Biochemist: The target is an endonuclease/exonuclease/phosphatase domain-containing protein from Solanum.

Its sequence is: MNIIIWNCRGCNGEDFRRSFRALLDWYKPLLVAFVETKMQDHQTILDDFTFNNMIQVPVNGNFGCLAALWDDSILELDEIATTRQEIHAMVKVLTTNNSWLFSCIYASTYRESHKILWDNLKTIKDNFDGSWLLVVISTKFSTLQRKKVGDPLIRIVHKSSGT

The starting minibinder is: QNIRVYVSLRGGGLEYLIEVDKDDDKVTVNVYDKDGNKIKADITIYKDDDDRIVVVVILPDGNKITFIFDN

Structural biologist: All the structures, gains, losses and neutral effects here are computed, not measured.

Biochemist: What happens with p.Ile3Asn and p.Arg52Asp, in the binder's first and fifth strands?

Structural biologist: A large predicted loss, with no reliable pose. Originally, binder Ile3 rests against target Ile137, while binder Arg52 lies on target Trp6 and hydrogen-bonds to target Ser19. Either a polar residue replacing a hydrophobic one or a shorter, oppositely charged side chain could be responsible.

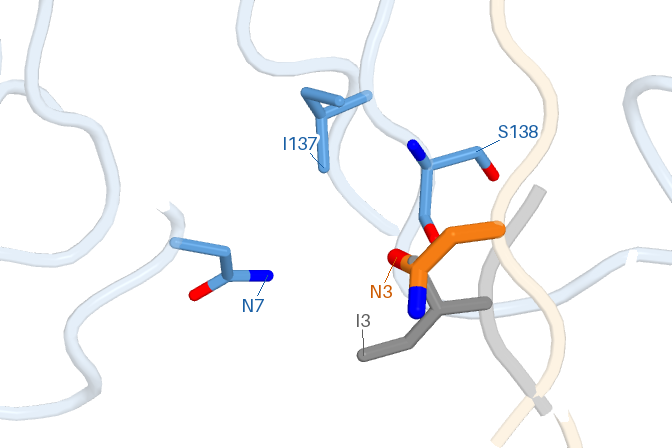
Substitution p.Ile3Asn, with the old side chain gray, the new one orange, and target Asn7, Ile137 and Ser138 blue. Each close-up shows one of several predicted models, with close polar atoms joined by dashes; the text follows the consensus of the predictions, so the two can differ.

Biochemist: And p.Tyr6Ser, in the first strand?

Structural biologist: The modelled interaction gets weaker. The tyrosine contacts target Val136 and Ile154, whereas serine finds no lasting partner and the binder shifts. It is probably too small and polar for that hydrophobic patch.

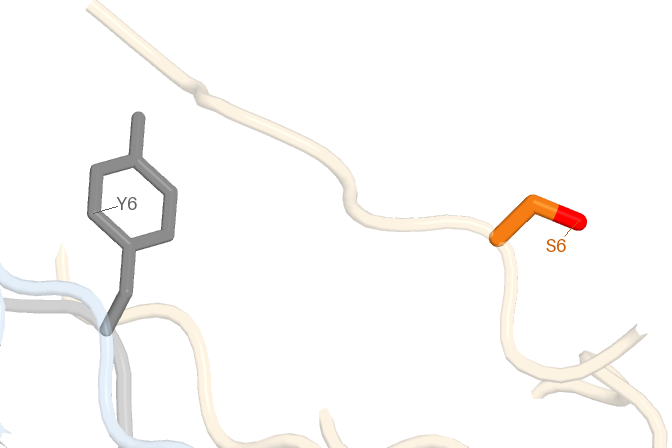
Substitution p.Tyr6Ser, with the old binder superimposed on the new pose.

Biochemist: What about p.Lys34Glu in a loop with p.Ile68Glu in the sixth strand?

Structural biologist: They are predicted to destabilize the complex greatly, leaving its arrangement uncertain. Binder Lys34 only grazes target His158, but binder Ile68 nestles among target Ile4, Trp6 and Leu23. A charge there is plausibly costly, though this variant cannot separate the substitutions.

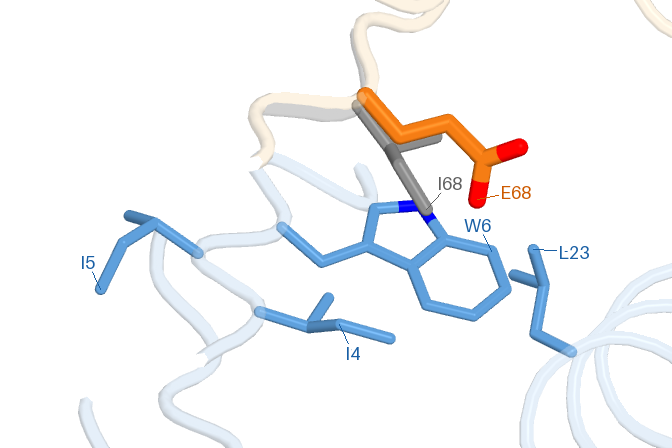
Substitution p.Ile68Glu overlaid on the earlier pose, with target Ile4, Ile5, Trp6 and Leu23.

Biochemist: How does p.Arg52Glu fare alone?

Structural biologist: It is predicted to be strongly deleterious, and no convincing pose emerges. Glutamate probably cannot replace arginine's long, positive side chain against target Trp6 and Ser19, which also fits the aspartate variant.

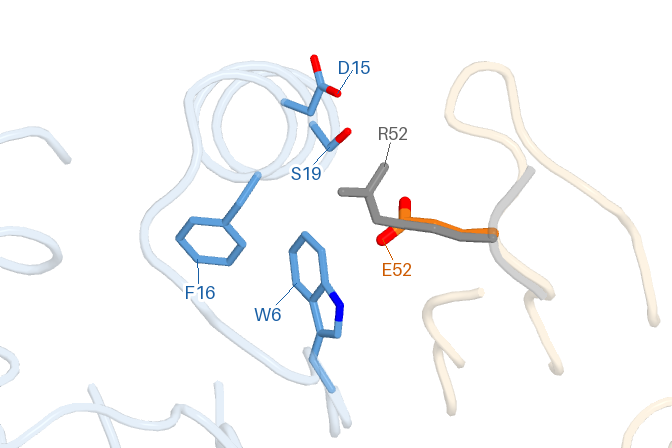
Substitution p.Arg52Glu overlaid on the earlier pose, with target Trp6, Asp15, Phe16 and Ser19.

Biochemist: And p.Ile68Leu?

Structural biologist: A predicted loss, again without a dependable pose. Leucine is also hydrophobic but branches differently, so shape seems to matter beside target Ile4, Trp6 and Leu23. Isoleucine's preference for strands may also support the backbone pairing with target Ile5 and Asn7.

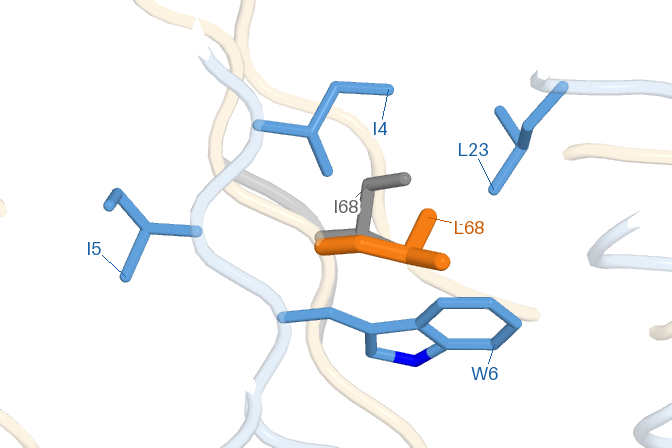
Substitution p.Ile68Leu among target Ile4, Ile5, Trp6 and Leu23.

Biochemist: What does p.Asn2Leu do in the first strand?

Structural biologist: It brings a large predicted gain, and this variant becomes the working design. Asparagine merely brushes target Ser138, while leucine pairs with it backbone to backbone, perhaps because it settles into this stretch of strand more readily. Elsewhere, binder Leu14, Ile65 and Thr66 gain contacts with target His158, Ile5 and Ile4, respectively.

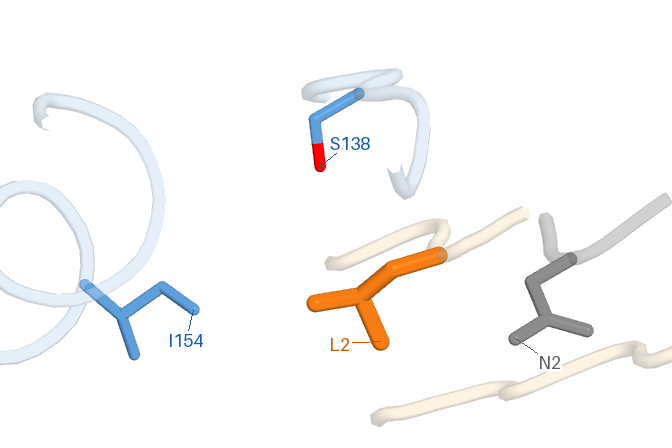
Substitution p.Asn2Leu near target Ser138 and Ile154, with the old binder superimposed on the new pose.

Biochemist: What about p.Gln1Glu at the amino terminus with p.Arg10Leu in a loop?

Structural biologist: The pair is predicted to be neutral and is not kept. Binder Gln1 hydrogen-bonds to target Asn7 and Glu36, whereas glutamate puts a like charge beside that Glu36. Binder Arg10 contacts target Gly130 and Ser131, whereas leucine only skims the latter. These seemingly unfavorable changes don't explain the neutral result.

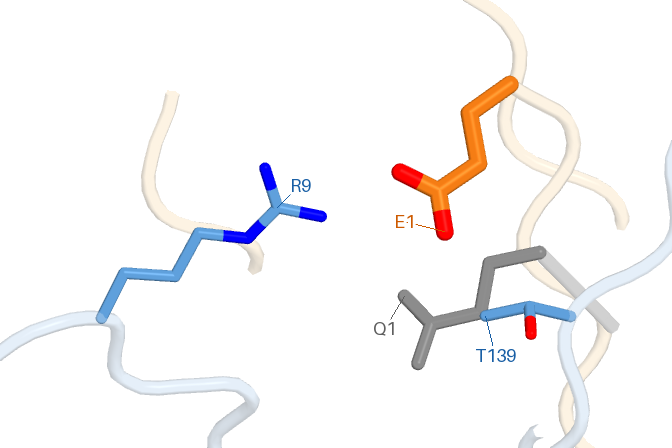
Substitution p.Gln1Glu near target Arg9 and Thr139, with the old binder superimposed on the new pose.

Biochemist: And p.Phe67Trp, in the sixth strand?

Structural biologist: It is predicted to destabilize the complex. Either ring rests on target Ile5, but binder Ile65 loses its own contact with that residue. The larger ring may disturb their shared packing.

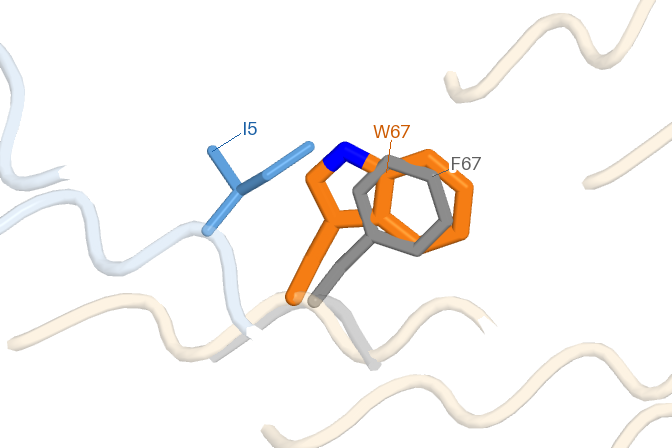
Substitution p.Phe67Trp beside target Ile5.

Biochemist: How do p.Tyr6Leu and p.Arg10Leu behave together?

Structural biologist: The modelled interaction weakens. In the working design, binder Tyr6 touches target Leu134, Val136 and Val157; leucine keeps only Leu134. Binder Leu10 again hardly reaches target Ser131. The pose moves, separating binder Val5 from target Leu133 and binder Leu14 from target His158. The earlier neutral pair makes the missing ring the likelier cause, without isolating it.

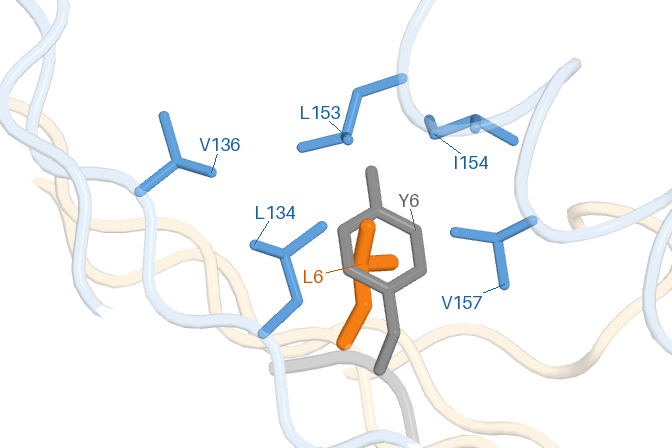
Substitution p.Tyr6Leu with target Leu134, Val136, Leu153, Ile154 and Val157.

Biochemist: What about p.Leu2Tyr with p.Asp70Phe, in the loop at the binder's far end?

Structural biologist: The predicted loss is large, and the binder has no trustworthy placement. Beforehand, binder Leu2 pairs with target Ser138, and binder Asp70 hydrogen-bonds to target Trp6 and the backbones of target Asn7 and Arg9. Phenylalanine cannot supply aspartate's side-chain bonds, but the tyrosine may contribute too.

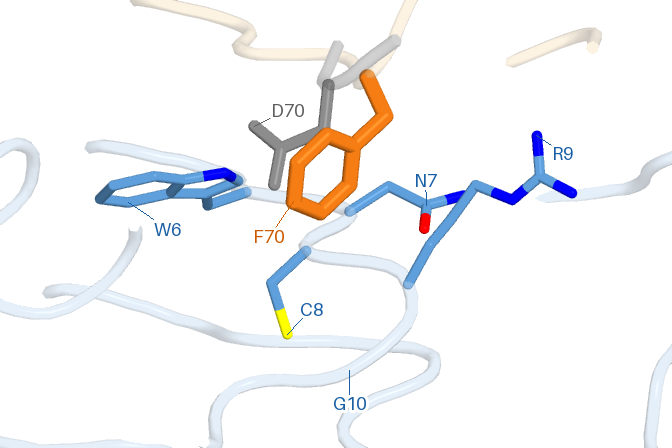
Substitution p.Asp70Phe beside target Trp6 through Gly10.

Biochemist: And p.Asp70Gln alone?

Structural biologist: It is predicted to be deleterious. Glutamine retains the bonds to target Trp6 and Asn7 and touches target Cys8, but loses target Arg9. Although binder Leu14 picks up target Ile154, the short, negative aspartate seems better suited beside that arginine.

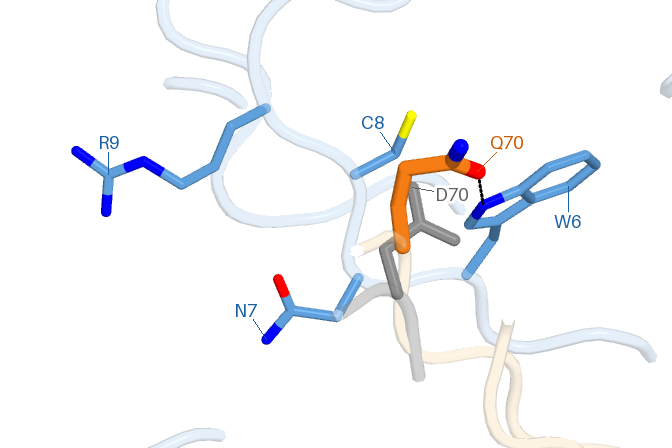
Substitution p.Asp70Gln with target Trp6, Asn7, Cys8 and Arg9.

Biochemist: What comes of p.Leu2Ser with p.Thr66Val, in the first and sixth strands?

Structural biologist: A predicted loss. Serine gives up the backbone pairing with target Ser138, while valine preserves threonine's contacts and adds target Tyr27. The binder shifts, and its Tyr6, Leu14 and Ile68 lose target Val157, His158 and Ile4, respectively. A loosened first strand is one possible explanation, but neither substitution is isolated.

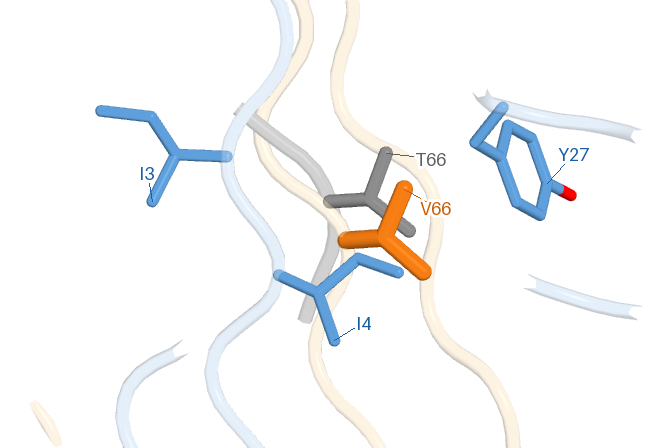
Substitution p.Thr66Val near target Ile3, Ile4 and Tyr27.

Biochemist: And p.Phe67Leu?

Structural biologist: The modelled interaction gets weaker. Leucine still meets target Ile5, but binder Ile65 loses that contact, just as with tryptophan. Since larger and smaller replacements both do this, phenylalanine appears to fit the space particularly well.

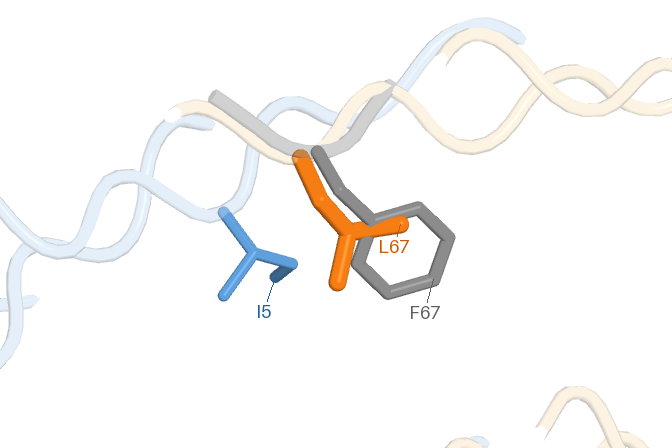
Substitution p.Phe67Leu beside target Ile5.

Biochemist: How about p.Tyr6Phe with p.Asp70Pro?

Structural biologist: That variant is predicted to be strongly deleterious. Phenylalanine keeps tyrosine's contacts and adds target Leu153 and Ile154. Proline touches target Asn7 and Arg9 but makes none of aspartate's hydrogen bonds. Lacking both a carboxylate and a backbone amide hydrogen, it is the likelier cause, though the pairing leaves that open.

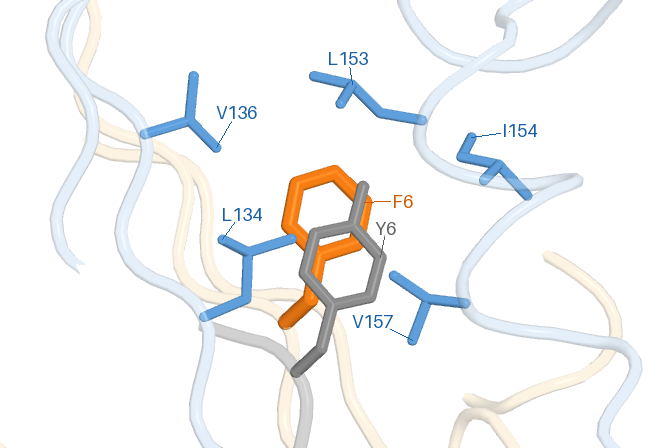
Substitution p.Tyr6Phe with target Leu134, Val136, Leu153, Ile154 and Val157.

Biochemist: What does p.Gln1Phe do?

Structural biologist: The modelled interaction is essentially unchanged, so the working design keeps glutamine. Phenylalanine gives up the hydrogen bonds to target Asn7 and Glu36, but its ring lies against both and retains the contact with target Ile137. Together with the glutamate variant, this suggests that the terminal position tolerates quite different side chains.

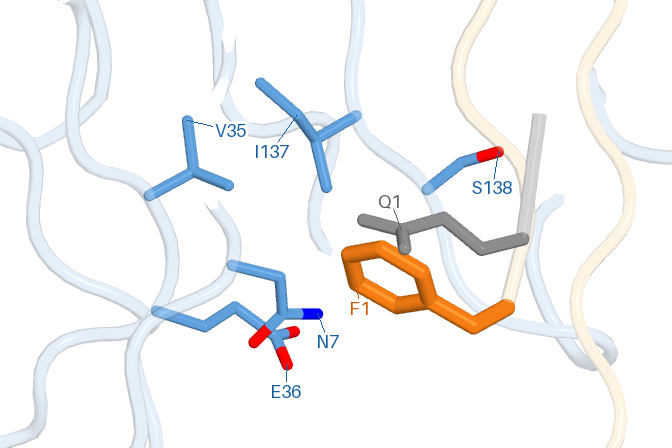
Substitution p.Gln1Phe with target Asn7, Val35, Glu36, Ile137 and Ser138.

Biochemist: What about p.Arg4Leu and p.Ser8Tyr, both in the first strand?

Structural biologist: The modelled interaction gets stronger, and both join the working design. Binder positions 4 and 8 keep their backbone pairing with target Val136 and Trp132, and the tyrosine now lies against target Lys125 and Trp132. Meanwhile, binder Tyr6 loses target Val136 and Val157, and binder Leu14 loses target His158. The new aromatic packing may outweigh this, but the credit belongs to the pair.

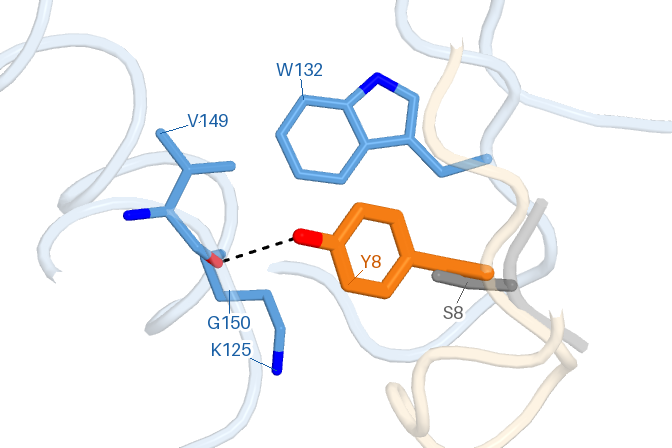
Substitution p.Ser8Tyr with target Lys125, Trp132, Val149 and Gly150.

Biochemist: And p.Lys64Gly with p.Ile68Glu, both in the sixth strand?

Structural biologist: They are predicted to destabilize the complex greatly. The backbone pairing survives at both positions, but glycine loses lysine's contacts with target Asn2 and Tyr27. Glutamate loses target Ile4 and sets a charge against target Trp6 and Leu23. Nearby, binder Arg52 moves from target Trp6 to Asp15, and binder Ile65 and Thr66 lose their side-chain packing. Backbone bonds alone seem insufficient, though either substitution could be responsible.

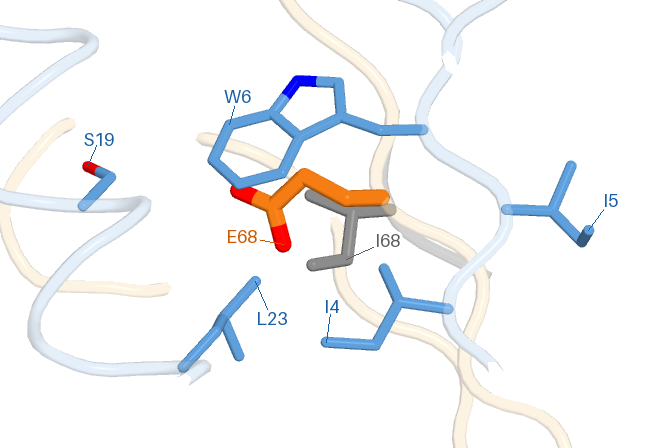
Substitution p.Ile68Glu with target Ile4, Ile5, Trp6, Ser19 and Leu23.

Biochemist: Which design comes out best overall?

Structural biologist: The one carrying p.Asn2Leu, p.Arg4Leu and p.Ser8Tyr. It shows a large predicted gain over the start, with a confidently modelled interface.

Its sequence is: QLILVYVYLRGGGLEYLIEVDKDDDKVTVNVYDKDGNKIKADITIYKDDDDRIVVVVILPDGNKITFIFDN

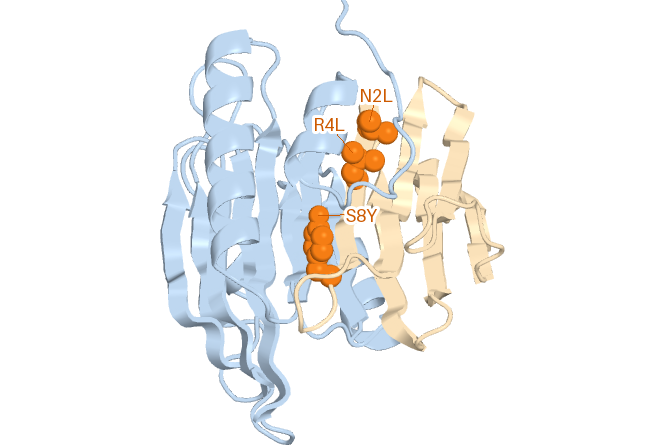
The final complex, with the target pale blue, the binder pale orange, and the side chains that differ from the start as orange spheres.

Biochemist: So what does this target want from a binder?

Structural biologist: The predictions favor two strands that pair backbone to backbone with the target: the binder's first along target Trp132 to Ser138, and its sixth along target Met1 to Asn7. On the first strand, they favor leucine at position 2, an aromatic ring at 6, and leucine at 4 together with tyrosine at 8, while position 1 looks tolerant. On the sixth, hydrophobic shape appears to count, with binder Phe67 against target Ile5 and binder Ile68 among target Ile4, Trp6 and Leu23. Around target Trp6, they favor the binder's long, positive Arg52 and short, hydrogen-bonding Asp70.

They disfavor an acidic residue at binder position 52, serine at 6, a larger or smaller side chain at 67, leucine at 68 and glutamine at 70. Glutamate at 68, glycine at 64, serine or tyrosine at 2, and proline or phenylalanine at 70 also look worth avoiding, though their predicted losses come only from paired substitutions.